Scientist: Which surface does this minibinder cover on its target, bacterial translation initiation factor IF-1?

The target sequence is: MSKNDVIEMQGVVLEALPNATFQVELESGHKILAHISGKLRMNFIRILPGDKVKVELSPYDLTRGRIIWRDK

The 93-residue starting binder is: SLERTRAIEDLLWELMDKTGTRLIRARKMEQTDETKRHIDAAVAVIDLIDEAIDRLKRGNTDIRGQYDRIVALRRYMDGGDLAILEKLRRLLQ

Colleague: The binder's first two helices cover the target's short helix around Gly38, Arg41 and Met42, the loop residue Phe44, and strands carrying His35, Arg64 and Arg66. All structures and outcomes here are computed, not measured. Each candidate is compared with the baseline, the best design so far, and its swaps carry forward only if it comes out ahead.

Scientist: What happens with binder Asp50 to Tyr and Leu56 to Phe, both in helix 2?

Colleague: Predicted affinity decreases sharply. Asp50 hydrogen-bonds to the backbone of target Gly38 and Lys39 and forms a salt bridge with target Arg66, while Leu56 only grazes target Tyr60. The candidate has no reliable pose. Losing the aspartate is a plausible cause, but the swaps are not separated.

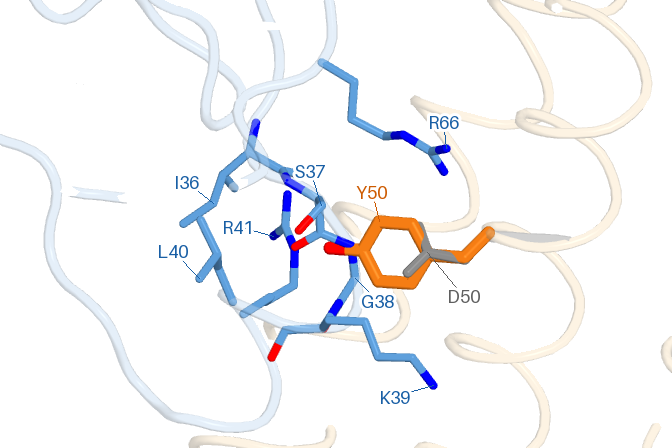
Binder Asp50 (gray) to Tyr (orange), overlaid on the baseline pose, with target residues including Gly38, Lys39 and Arg66 in blue. Each close-up shows one of several predicted models, with close polar atoms joined by dashes; the description keeps to bonds found in a majority of the models.

Scientist: And Lys57 to Ile, further along that helix?

Colleague: The prediction is essentially unchanged. Lysine brushes the target around Ser58 and Arg66; isoleucine rests against both and target Val6, with a backbone hydrogen bond to Ser58. These closer contacts bring no clear gain.

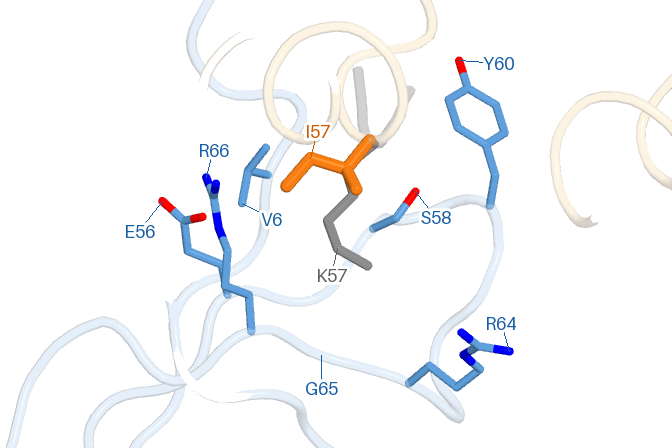
Binder Lys57 to Ile, near target Val6, Ser58 and Arg66.

Scientist: What about Asp10 to Tyr in binder helix 1?

Colleague: It comes out behind in the prediction. Asp10 forms a salt bridge with target Arg64, which neutral tyrosine cannot replace. That may explain the setback, though the new pose is uncertain.

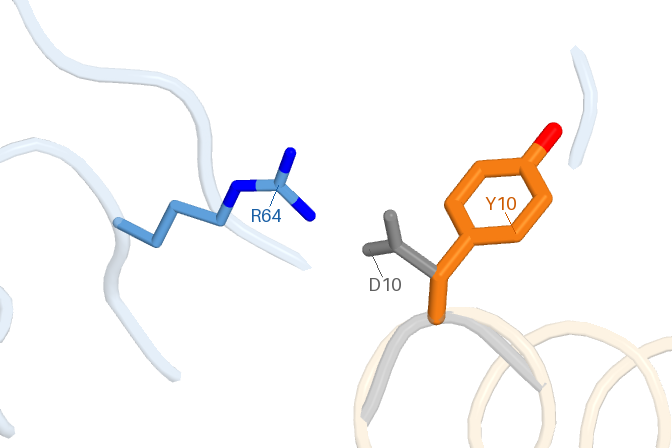
Binder Asp10 to Tyr, overlaid on the baseline pose beside target Arg64.

Scientist: How does binder Asp50 to Ser fare?

Colleague: It is predicted to destabilize the complex greatly, leaving no dependable pose. Serine is small, so crowding is an unlikely cause. The site probably needs a carboxylate, which can accept hydrogen bonds from the target backbone while pairing with target Arg66.

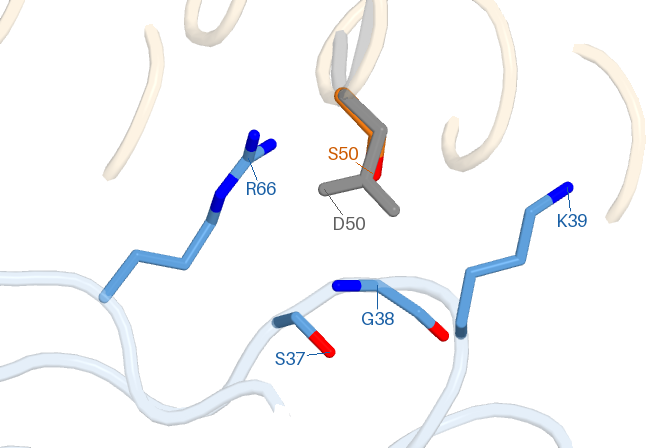
Binder Asp50 to Ser, overlaid on the baseline pose near target Gly38, Lys39 and Arg66.

Scientist: And Arg27 to Leu in binder helix 1?

Colleague: The modelled interface deteriorates severely. Arg27 lies against target Phe44, whereas the leucine candidate cannot be placed confidently. Arginine's reach and flat, charged tip may suit an aromatic ring better than a shorter, branched hydrocarbon.

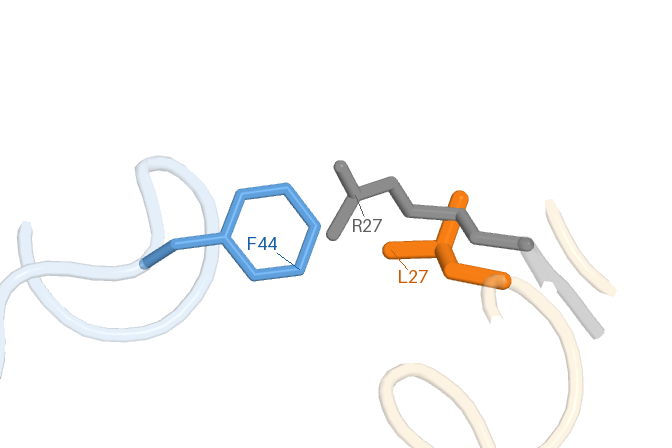
Binder Arg27 to Leu, beside target Phe44.

Scientist: What does Asp17 to Ser do in the same helix?

Colleague: Predicted affinity decreases. Asp17 touches target Asn19 and makes a salt bridge with target Arg41. Serine's contacts are unresolved, but it lacks the charge that presumably helps hold this region.

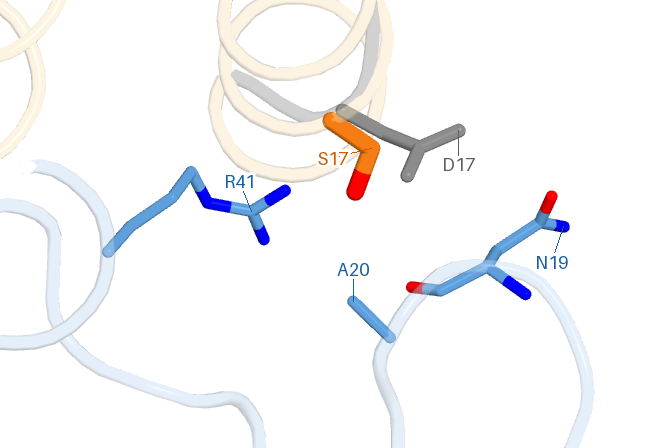
Binder Asp17 to Ser, overlaid on the baseline pose near target Asn19, Ala20 and Arg41.

Scientist: Suppose binder Trp13 to Ile comes with Asp50 to Ala?

Colleague: That candidate falls far behind in the prediction, with no trustworthy pose. Trp13, in helix 1, lies against target His35, Ile36 and Arg66. Since alanine removes the Asp50 carboxylate, as serine does, that swap could explain the whole loss. The effect of Ile13 cannot be read from this pair.

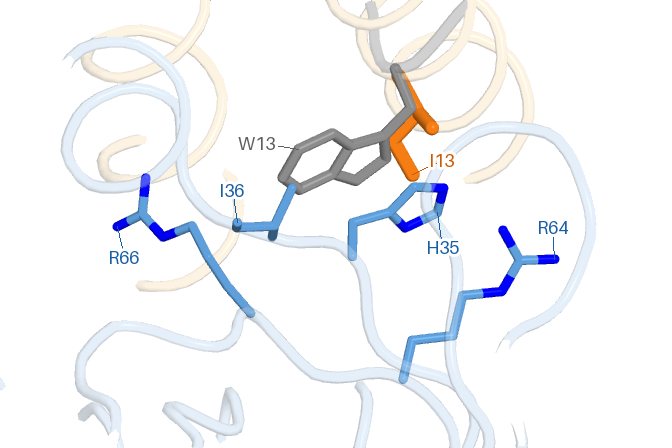
Binder Trp13 to Ile, overlaid on the baseline pose near target His35, Ile36 and Arg66.

Scientist: What about binder Ile24 to Glu with Lys57 to Met?

Colleague: The modelled interface improves, and both swaps enter the baseline. Ile24, in helix 1, has no lasting target contact, while glutamate pairs with target Arg41 and touches Phe44. Methionine turns lysine's glancing contacts into packing against target Glu56, Leu57 and Arg66. Binder Met16 loses its contact with target Arg41. Either swap could supply the gain, and both make the binder less positive opposite an arginine-rich surface.

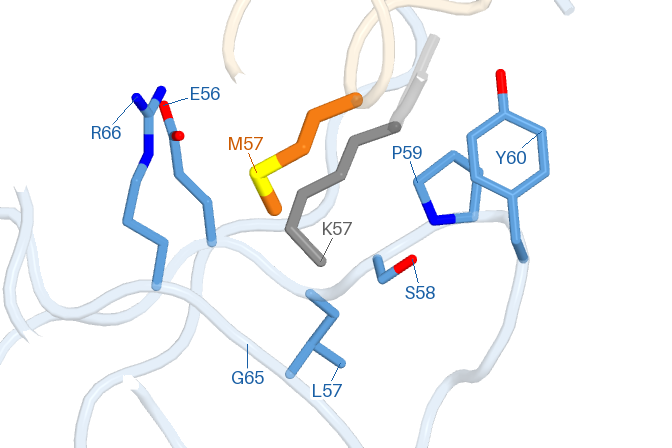
Binder Lys57 to Met, near target Glu56, Leu57 and Arg66.

Scientist: And Ile46 to Lys with Arg58 to Met, in binder helix 2?

Colleague: Together they are predicted to destabilize the complex strongly. Ile46 sits against target Gly38 and Met42, while Arg58 touches target Val6 near the like charge of target Arg66. No reliable pose emerges. Burying lysine in a nonpolar contact could be costly, though neither swap is isolated.

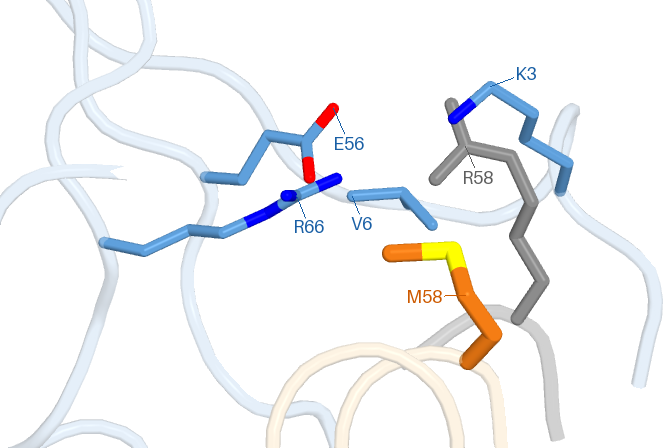
Binder Arg58 to Met, near target Lys3, Val6, Glu56 and Arg66.

Scientist: What does binder Arg58 to Glu do alone?

Colleague: Predicted affinity increases, so Glu58 joins the baseline. It meets target Ser2 and Lys3 instead of Val6, and the positive charge beside target Arg66 is gone, which probably relieves repulsion. Binder Met57 also shifts, gaining target Ser58 and losing Glu56 and Arg66.

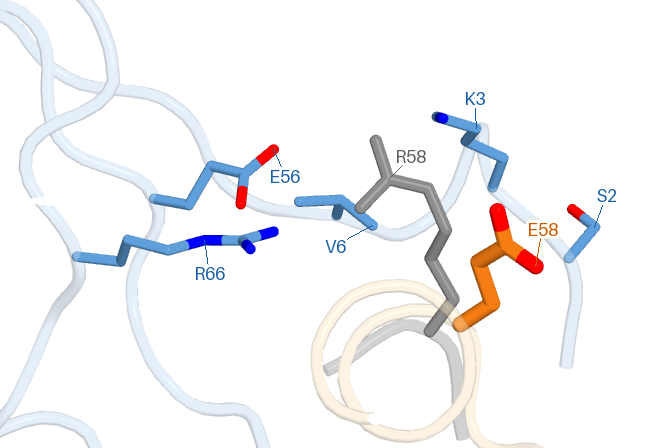
Binder Arg58 to Glu, near target Ser2, Lys3, Val6 and Arg66.

Scientist: And binder Trp13 to Ile by itself?

Colleague: It comes out far ahead in the prediction and is kept. Of tryptophan's target partners, isoleucine retains only His35. Elsewhere, binder Arg6 gains a hydrogen bond to target Thr63 and contact with Arg64. Binder Leu2 and Thr5 leave target Tyr60, with Leu2 moving to target Asp61, and binder Asp54 no longer sits near the like charge of target Glu56. The smaller side chain may let the helices settle better. This also points to Ala50 as the likely problem in the earlier pair, although the baseline differs.

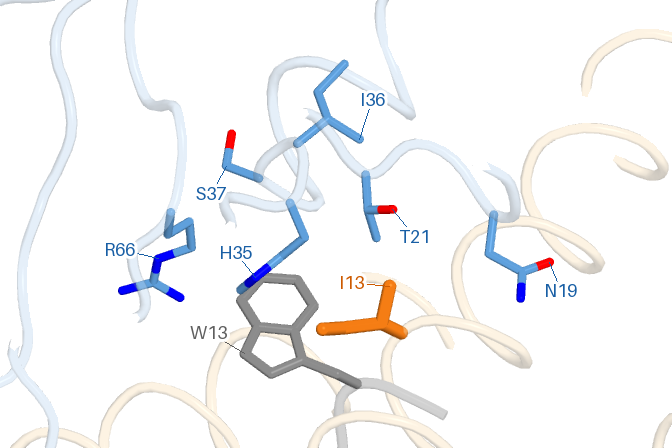
Binder Trp13 to Ile, near target His35, Ile36 and Arg66.

Scientist: How do Glu14 to Asp and Thr21 to Ile fare in binder helix 1?

Colleague: The modelled interface deteriorates. Asp14 hydrogen-bonds to target Asn19, which glutamate simply touches, but Ile21 loses threonine's hydrogen bond to target Arg41 and hardly reaches it. Among other shifts, binder Arg6 loses its bond to target Thr63. The lost bonds may outweigh the new one, but the blame cannot be assigned to one swap.

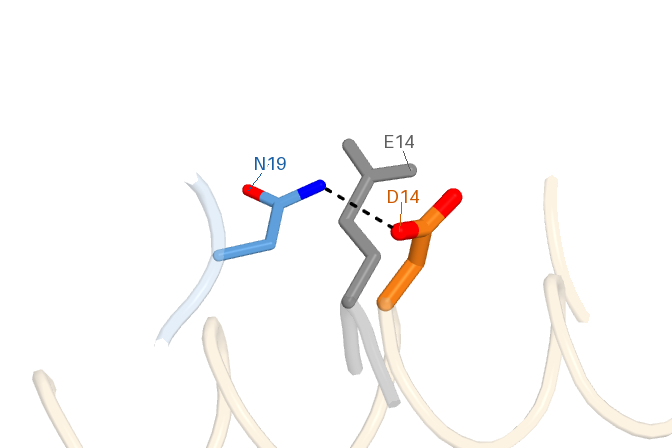
Binder Glu14 to Asp, beside target Asn19.

Scientist: What about binder Glu24 to Lys?

Colleague: Predicted affinity stays about level, so glutamate remains. Both side chains lean on target Phe44, and in this baseline Glu24 already lacks its salt bridge to target Arg41. Binder Met16 and Asp17 lose some packing without clear cost. Charge at position 24 seems to matter little here.

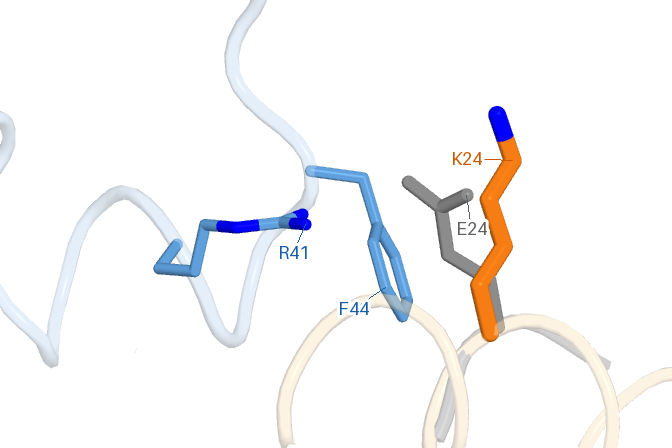
Binder Glu24 to Lys, near target Arg41 and Phe44.

Scientist: And Met16 to Tyr in binder helix 1?

Colleague: This swap is predicted to destabilize the complex greatly. In this baseline, methionine fits against target Ile36, Gly38 and Arg41. Tyrosine contacts target His35, Ser37 and Gly38 and hydrogen-bonds to the backbone of Ile36 and Gly38. However, binder Asp17, Leu23 and Asp50 lose packing against target Ala20, Phe44 and Gly38, respectively. The rigid ring may wedge its neighbours away, costing more than its bonds return.

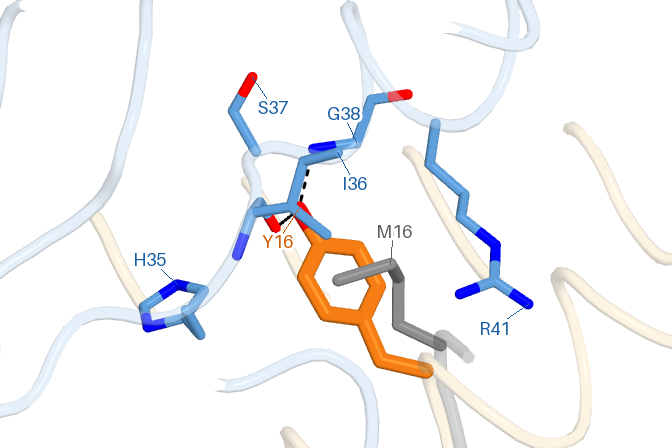
Binder Met16 to Tyr, near target His35, Ile36, Gly38 and Arg41.

Scientist: What happens with Leu2 to Val and Leu23 to Tyr in that helix?

Colleague: The modelled interface holds about steady, and neither is kept. Tyr23 preserves leucine's contacts with target Met42 and Phe44 and adds a hydrogen bond to the Met42 backbone. Val2 leaves target Asp61 and skims Tyr60. Binder Glu9 gains a hydrogen bond to target Tyr60, while binder Arg6 loses its bond to target Thr63. Gains and losses may cancel.

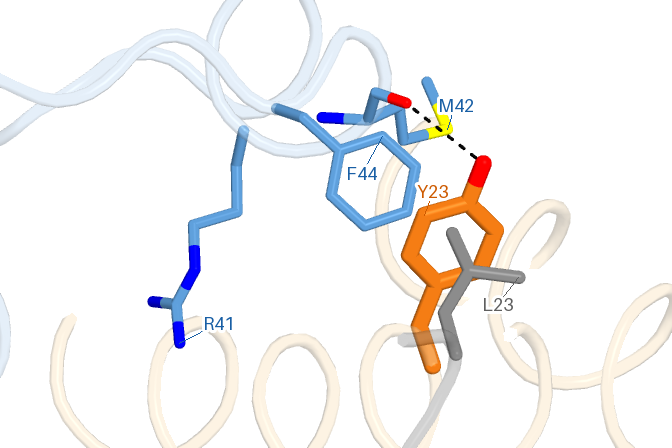
Binder Leu23 to Tyr, near target Arg41, Met42 and Phe44.

Scientist: And Asp47 to Glu in binder helix 2?

Colleague: It roughly ties with the baseline in the prediction. The longer glutamate rests against target Met42, which aspartate scarcely reaches, but that brings no evident benefit.

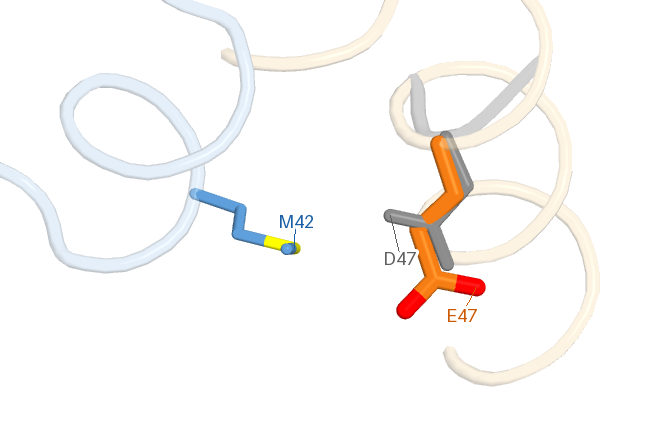
Binder Asp47 to Glu, beside target Met42.

Scientist: Which design is best overall?

Colleague: The one carrying Trp13 to Ile, Ile24 to Glu, Lys57 to Met and Arg58 to Glu. It comes out far ahead of the start in the prediction, with a confidently modelled interface.

Its sequence is: SLERTRAIEDLLIELMDKTGTRLERARKMEQTDETKRHIDAAVAVIDLIDEAIDRLMEGNTDIRGQYDRIVALRRYMDGGDLAILEKLRRLLQ

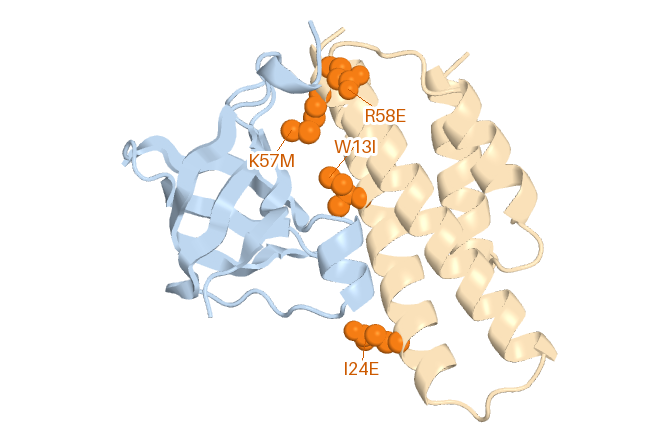
The final complex, with the target pale blue, the binder pale orange and side chains that differ from the start as orange spheres.

Scientist: So what does this target want from a binder?

Colleague: The predictions favor carboxylates facing its arginines: binder Asp10 at target Arg64, Asp17 at target Arg41, and especially Asp50 at target Arg66 and the Gly38–Lys39 backbone. They also favor compact isoleucine at binder position 13, flexible methionine at 16, arginine at 27 against target Phe44, and glutamate over arginine at 58. Binder Thr21, Ile46 and Met57 look useful, though that evidence comes from paired swaps, while positions 24 and 47 tolerate the alternatives tried. The predictions argue against removing the anchoring aspartates, putting leucine at 27, or placing bulky rings at 13 and 16, even when a ring offers extra contacts.